# Nanobody edits against a Rhodobacterales DUF1127 protein

The target was a small DUF1127 domain-containing protein from Rhodobacterales. Its site was mostly helical, running from Ile32 to Ala65, and mixed hydrophobic residues (Leu43, Leu51, Ile53, Ile61) with acidic ones (Glu39, Asp47, Asp50).

Target sequence: MAYTTDTRSAGLGQRIAALRASLADRVAKSKIYRTTFNELQALTDRDLADLGISRSMIKRIAIEASEAK

Starting nanobody: QVKLEESGGGLVQAGGSLRLSCAASERLYGRGIMAWFRQAPGAEREFVAVILVSIGVTYYADSVKGRFTISRDNAKVTVYLQMNNLKREDTAVYFCAVLARRGGGGGPPGDAYWGQGTQVTVSS

Predicted starting complex, target first:
Amino acid sequence: MAYTTDTRSAGLGQRIAALRASLADRVAKSKIYRTTFNELQALTDRDLADLGISRSMIKRIAIEASEAK
Amino acid sequence: QVKLEESGGGLVQAGGSLRLSCAASERLYGRGIMAWFRQAPGAEREFVAVILVSIGVTYYADSVKGRFTISRDNAKVTVYLQMNNLKREDTAVYFCAVLARRGGGGGPPGDAYWGQGTQVTVSS
């Protein structure tokens, strides 16, 4: 059985790809949180009330949205 | 030009399903916060569901959670409301809306835009 750099490179390449995927997921969740928070904060008081959302709920809604992704 | 058109309403038996559609102009859709409301006879209009179309985040009234799903199709510039396990209490005119924003960018002041509504009737 020949030892080649392919064995180590394949294992390392898979580990690097997993790290890149994890970082991308964290960035996407942060964007979802910030976008959700900012969009709901931009609504008028009337529109928030029509949705049944108080401004105190906005942070929790944004956290839940980011985690559901 | 600048409109919201609801469709898909009708008569359905309790326990049944129905899908509503809201076709929007690209300008209104691009404002990014679209919602469904409903109004039963003699009642005030109530919130059903909202979607932030840019990122697909949704939020629902408690009375419809688990039964209704709001979704979007960016290519068709359309928002949907899938209604499952319908109950007599869901009978109402359903309105699609684009919500106003208080800062930075949005439509004219005072300016949620509303469709004409589509009737949903849940029988027996």

The binder was a 124-residue VHH, numbered sequentially here rather than by an antibody scheme. All structures were generated by a model, and the effects on binding were predicted from them, not measured. Each variant was built on and compared with the reference, meaning the best design up to that point.

## G110E

Gly110, in the binder's CDR3, only brushed the target's Arg46. With G110E, the variant was predicted to match the reference as a binder, and the edit was not kept. Glutamate found no steady partner, which suggests that its charge had little to act on.

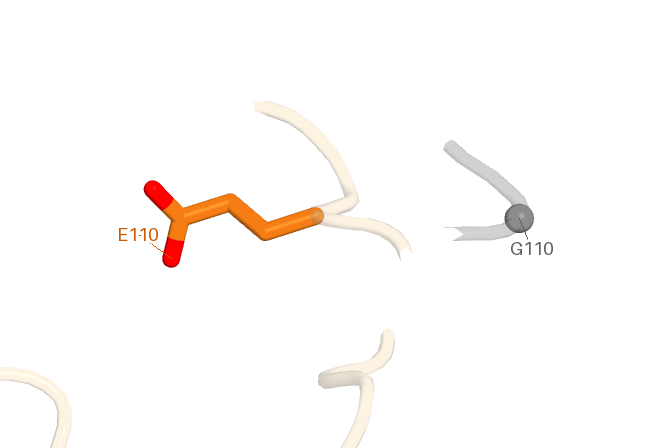
Close-up of G110E, with the old residue in gray and the new in orange; target residues, blue in these close-ups, are too distant to appear. These views use one predicted model apiece and draw its polar contacts as dashes; only those that persist from model to model count as bonds in the text.

## V50D, S54G and A100I

In CDR2, Val50 packed against the target's Leu51 and Ser54 grazed its Thr35, while Ala100 in CDR3 lightly touched its Leu43 and Asp47. The variant's predicted grip was looser, and the edits were dropped. No reliable pose emerged. Placing a charged aspartate against a leucine was a plausible cost, but the three edits were not separated.

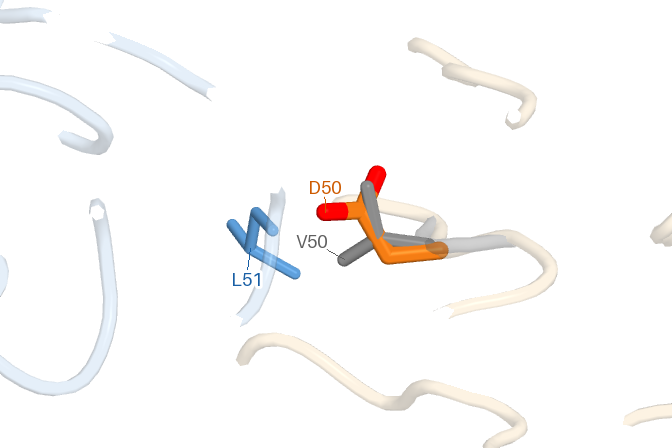
V50D beside the target's Leu51.

## L52N

Leu52 in CDR2 lay against the target's Thr36 and Glu39. Predicted affinity decreased with L52N, so leucine stayed. The model could not place the variant confidently. Both target residues offer carbon surface despite their polar groups, and an amide probably covered it less well.

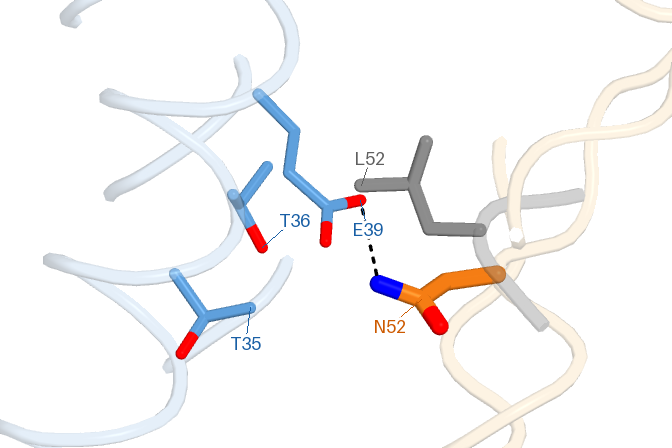
L52N with the target's Thr35, Thr36 and Glu39.

## L52V

This edit shortened the same leucine, which rested on the target's Thr36 and Glu39. The modelled complex seemed about as tightly bound, and the reference stood. Valine kept the Glu39 contact but not the one with Thr36. Together with the asparagine result, this suggested that nonpolar character mattered more here than reach.

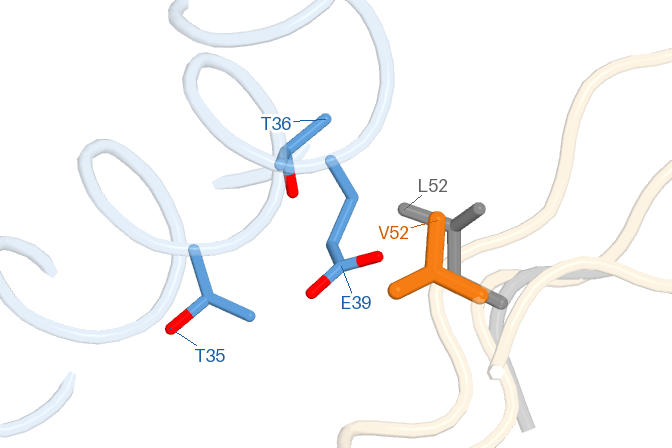
L52V near the target's Thr35, Thr36 and Glu39.

## P108T

Pro108 in CDR3 had no steady contact with the target. The P108T variant was predicted to outperform the reference and replaced it. Threonine made no steady contact either, so contacts did not explain the gain. Removing proline's backbone constraint may have let the loop settle differently.

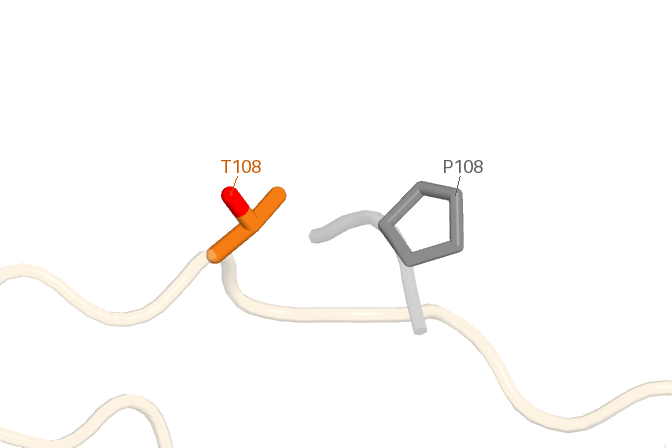
P108T, with no target residue close enough to draw.

## S54L

In the new reference, the binder's Ser54 formed a hydrogen bond with the target's Glu39. With S54L the predicted grip loosened, and serine was retained. The variant had no dependable pose. Leucine cannot donate a side-chain hydrogen bond, and its bulk may also have crowded the carboxylate.

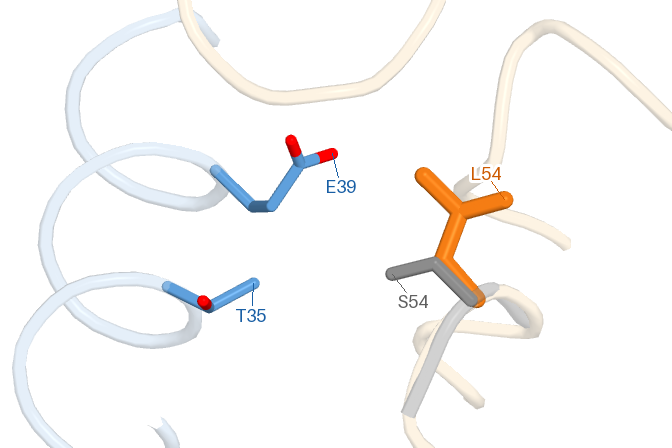
S54L next to the target's Thr35 and Glu39.

## Y59S

Tyr59 in CDR2 packed against the target's Ile53 and Ile61. Predicted affinity fell sharply with Y59S, which was discarded. No confident binding arrangement was found. Serine kept a hydroxyl but lacked the ring and its reach, so the two isoleucines probably lost their cover.

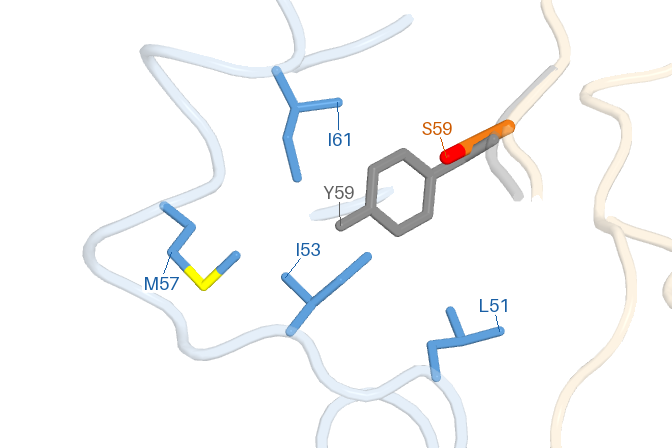
Y59S with the target's Leu51, Ile53, Met57 and Ile61.

## I55L

Ile55 in CDR2 rested on the target's Thr35. With I55L, the complex was predicted to be more loosely bound, and isoleucine stayed. The pose became uncertain. The two residues are equal in size and similarly hydrophobic, so shape was the likely issue: isoleucine branches closer to the backbone.

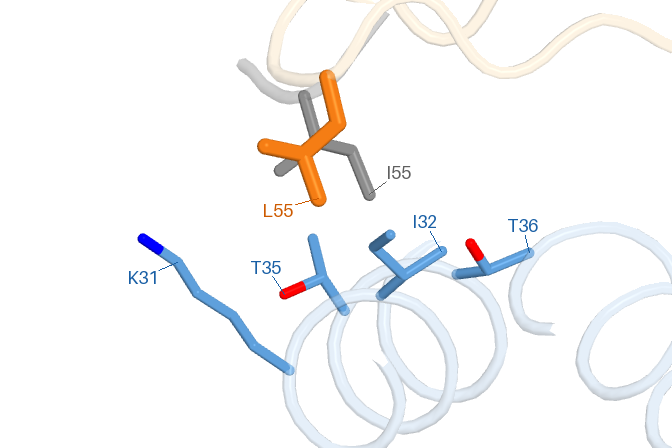
I55L beside the target's Lys31, Ile32, Thr35 and Thr36.

## L52H, Y59V and R101A

The binder's Leu52 contacted the target's Thr36 and Glu39, and Tyr59 covered its Ile53 and Ile61. Arg101 in CDR3 skimmed the target's Glu39, Ala42, Leu43 and Thr44. The reference was predicted to remain by far the better binder. The variant could not be placed reliably. A polar residue at 52 and a smaller one at 59 both echoed earlier losses, though no single edit could be blamed.

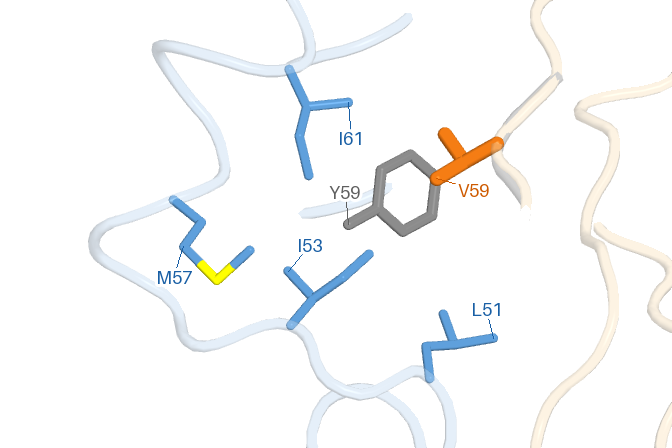
Y59V with the target's Leu51, Ile53, Met57 and Ile61.

## L52N on the P108T background

Asparagine again replaced the binder's Leu52, which still packed on the target's Thr36 and Glu39. The predicted grip was much looser, and the edit was rejected. As before, no trustworthy pose appeared, reinforcing the inference that this spot preferred a nonpolar side chain.

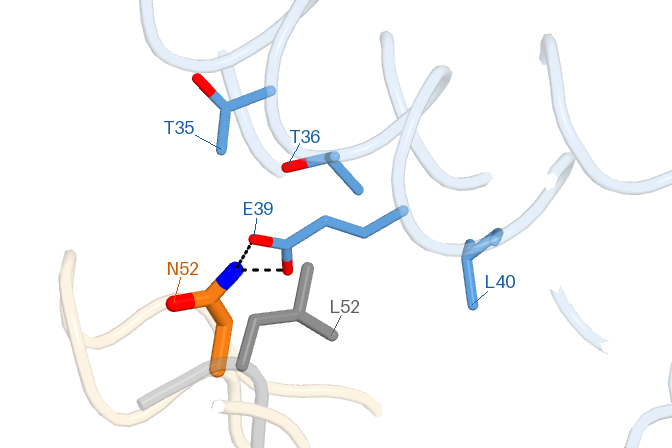
L52N among the target's Thr35, Thr36, Glu39 and Leu40.

## R102F

Arg102 in CDR3 made a backbone-to-backbone hydrogen bond with the target's Ala42. It also packed on that residue and on the target's Arg55, bringing two positive charges close together. Predicted affinity with R102F roughly matched the reference, which was kept.

Phenylalanine made no steady contact. The binder also lost Leu99's packing and Ala100's backbone hydrogen bond, both with the target's Asp47. Relief of charge repulsion may have offset these losses, or the contacts may have been worth little.

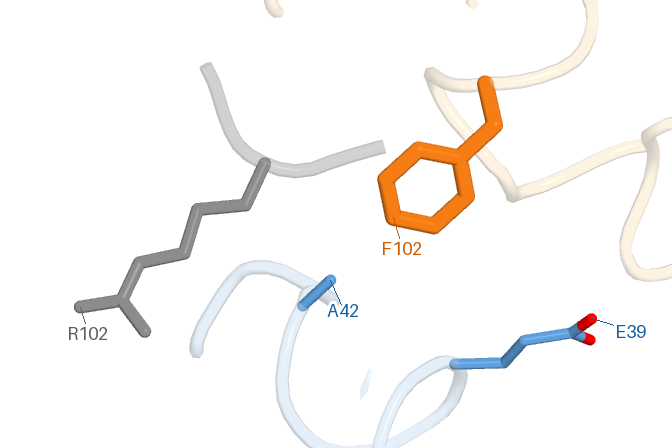
R102F near the target's Glu39 and Ala42.

## L99Y

Leu99 in CDR3 packed against the target's Leu43, Asp47 and Leu51. With L99Y, the modelled complex seemed more tightly bound, and this variant became the reference.

Tyrosine gave up Leu43, kept Asp47 and Leu51, and added a hydrogen bond to the target's Asp50. A ring tipped with a hydroxyl plausibly suited this spot, where a leucine lies beside acidic residues. Elsewhere, the binder's Ile55 gained contact with the target's Thr36, and Tyr59 with its Met57. The backbone hydrogen bonds from the binder's Ala100 and Arg102 disappeared, as did Arg102's close approach to the target's Arg55.

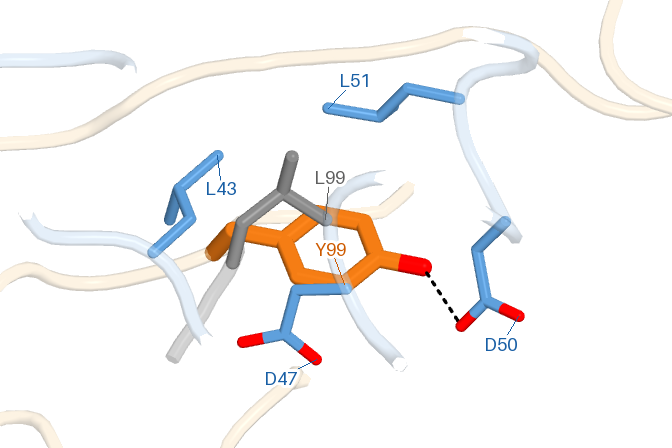
L99Y with the target's Leu43, Asp47, Asp50 and Leu51.

## I33L, A35T and L52Q

In CDR1, Ile33 packed on the target's Glu39 and Leu43, and Ala35 just reached its Leu51. The binder's Leu52 lay against the target's Thr36 and Glu39. The reference was predicted to bind far better than this variant and stayed in place. No confident pose was obtained. Glutamine fitted the pattern of poorly tolerated polar residues at 52, but either CDR1 edit could have contributed.

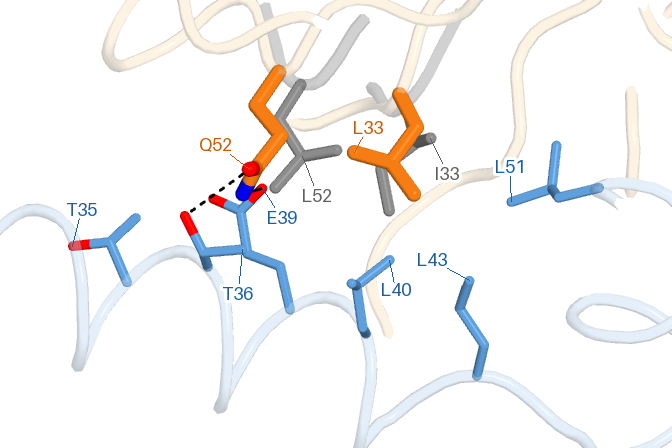
L52Q and I33L with target residues including Thr36, Glu39 and Leu43.

## V57A, G107V and G110S

Val57 in CDR2 packed on the target's Ala65, while Gly107 and Gly110 in CDR3 grazed its Thr44 and Asp47, respectively. The predicted grip was looser, and none of the edits was kept.

The binder's Ala57 only brushed the target's Thr36 and Ala65, Val107 had no steady partner, and Tyr99 lost its packing on the target's Leu51. Meanwhile, Ser110 gained a hydrogen bond to the target's Asp47, and Ile55 reached its Ile32. The lost hydrophobic packing may have outweighed these gains.

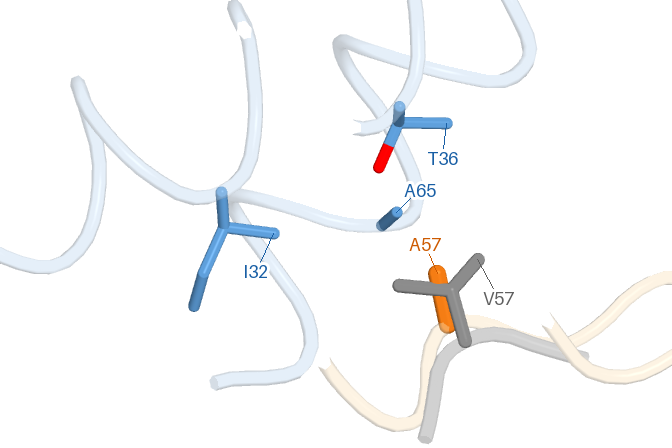
V57A beside the target's Ile32, Thr36 and Ala65.

## A100L, R101P and G110E

In CDR3, Ala100 had no steady target contact, Arg101 barely reached the target's Glu39, and Gly110 brushed its Asp47. Predicted affinity increased, and all three edits entered the reference.

The new contacts were faint: Leu100 grazed the target's Leu43, Pro101 skimmed its Glu39, Ala42 and Leu43, and Glu110 had no steady partner. The binder's Tyr99 gained packing on the target's Asp50, while Tyr59 lost its Met57 contact. The edits may have shaped the loop around Tyr99. G110E alone had been neutral on an earlier background, but no single edit could be credited here.

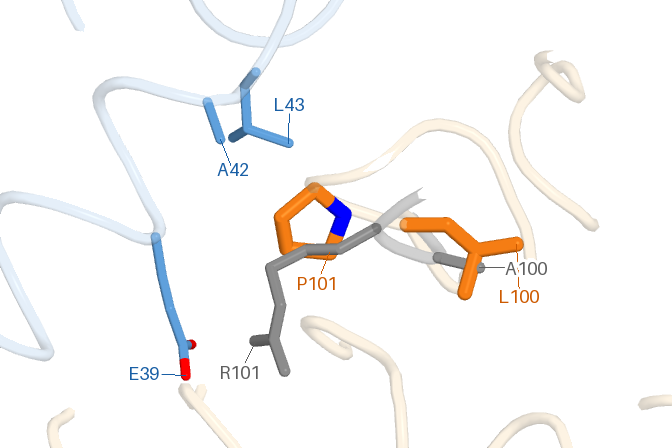
R101P and A100L near the target's Glu39, Ala42 and Leu43.

## Y29F, I55V and Y99F

Tyr29 in CDR1 had no steady contact, and the binder's Ile55 packed on the target's Ile32, Thr35 and Thr36. Tyr99 packed on the target's Asp47, Asp50 and Leu51 and hydrogen-bonded to Asp50. The modelled complex seemed far more loosely bound, so the reference stood.

Phe29 remained without a steady partner, Val55 kept only the target's Thr35, and Phe99 lost both interactions with its Asp50. Two parts of the interface thinned at once, which probably explained the size of the drop.

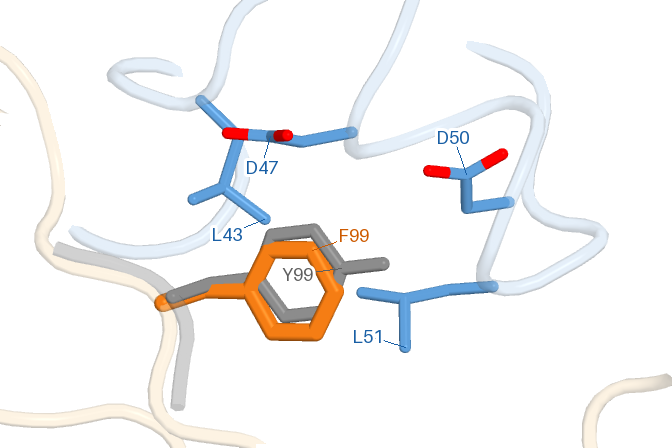
Y99F with the target's Leu43, Asp47, Asp50 and Leu51.

## Y99F

This edit removed only the hydroxyl of the binder's Tyr99, the group hydrogen-bonded to the target's Asp50. The reference was predicted to remain the better binder, and tyrosine stayed. Phenylalanine still packed on the target's Asp47, Asp50 and Leu51, making the missing hydrogen bond the likely cause. The loss was smaller than in the preceding variant, suggesting that I55V, Y29F or both had added a cost there.

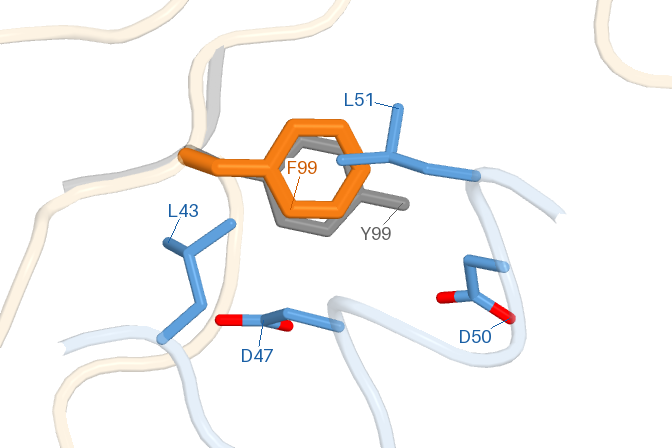
The single edit Y99F amid the target's Leu43, Asp47, Asp50 and Leu51.

## A35L

The binder's Ala35 only lightly touched the target's Leu51. With A35L, the predicted grip was much looser, and alanine was retained. The variant had no reliable pose. The binder's Phe37, Phe47 and Val50 already packed in this area, so there was probably no room for a larger side chain.

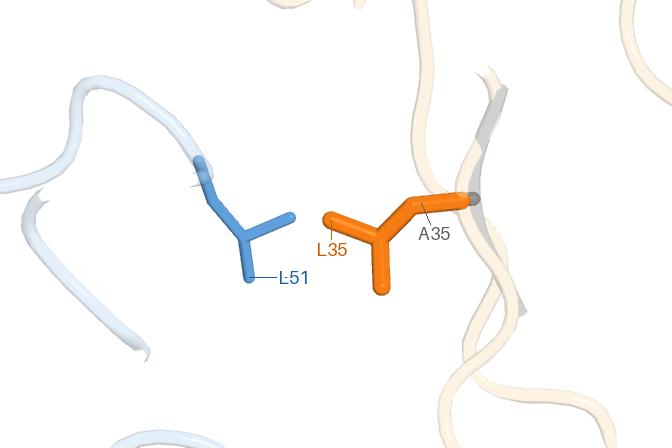
A35L next to the target's Leu51.

## Y59F, Y99R and P101R

The binder's Tyr59 covered the target's Ile53 and Ile61, Tyr99 engaged its Asp47, Asp50 and Leu51, and Pro101 skimmed its Glu39, Ala42 and Leu43. Predicted affinity dropped steeply, and the edits were discarded. The model found no confident pose. Arginines might seem suited to an acidic surface, but they may have fitted poorly against its leucines. Their effect could not be separated from that of Y59F.

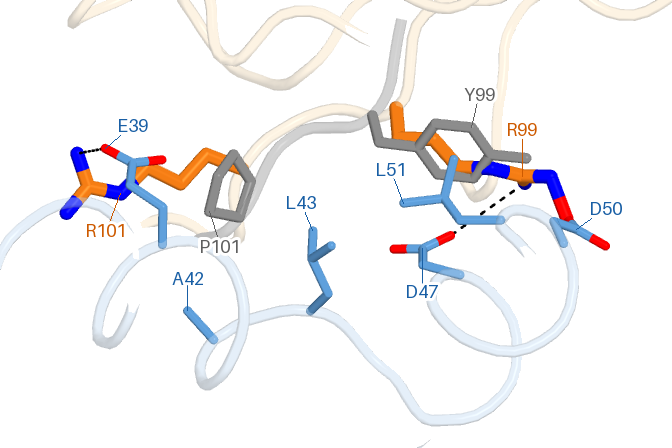
Y99R and P101R with the target's Glu39, Ala42, Leu43, Asp47, Asp50 and Leu51.

## The resulting design

The best design carried L99Y, A100L, R101P, P108T and G110E, all in CDR3. It was predicted to bind far better than the starting nanobody, with moderate confidence in the modelled interface.

Final sequence: QVKLEESGGGLVQAGGSLRLSCAASERLYGRGIMAWFRQAPGAEREFVAVILVSIGVTYYADSVKGRFTISRDNAKVTVYLQMNNLKREDTAVYFCAVYLPRGGGGGTPEDAYWGQGTQVTVSS

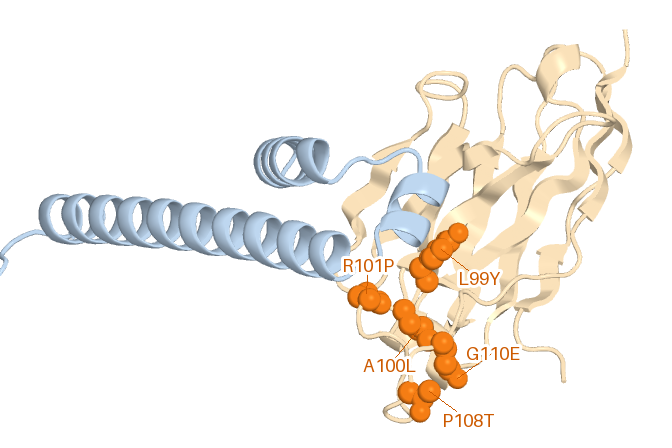
The final complex, with the target in pale blue, the binder in pale orange and the side chains that differ from the start as orange spheres.

## What the predictions favored

The predictions favored nonpolar packing supported by well-placed hydroxyls. At binder position 99, tyrosine beat both leucine and phenylalanine, covering the target's Leu51 while hydrogen-bonding to its Asp50. The binder's Phe37, Phe47 and Val50 also surrounded that leucine, and Ile33 covered the target's Glu39 and Leu43, though none of these four was edited alone.

In CDR2, the favored residues were tyrosine at 59 against the target's Ile53 and Ile61, isoleucine at 55 against its Ile32, Thr35 and Thr36, and leucine or valine at 52 against its Glu39. Ser54 supplied a hydrogen bond to that glutamate, and Val57 packed on the target's Ala65.

The changes to avoid on the binder were polar residues at 52, a small side chain at 59, leucine at 35, 54 or 55, and loss of the hydroxyl at 99. CDR3 beyond position 99 was more accommodating, and its predicted gains came with little direct contact, possibly through the shape of the loop.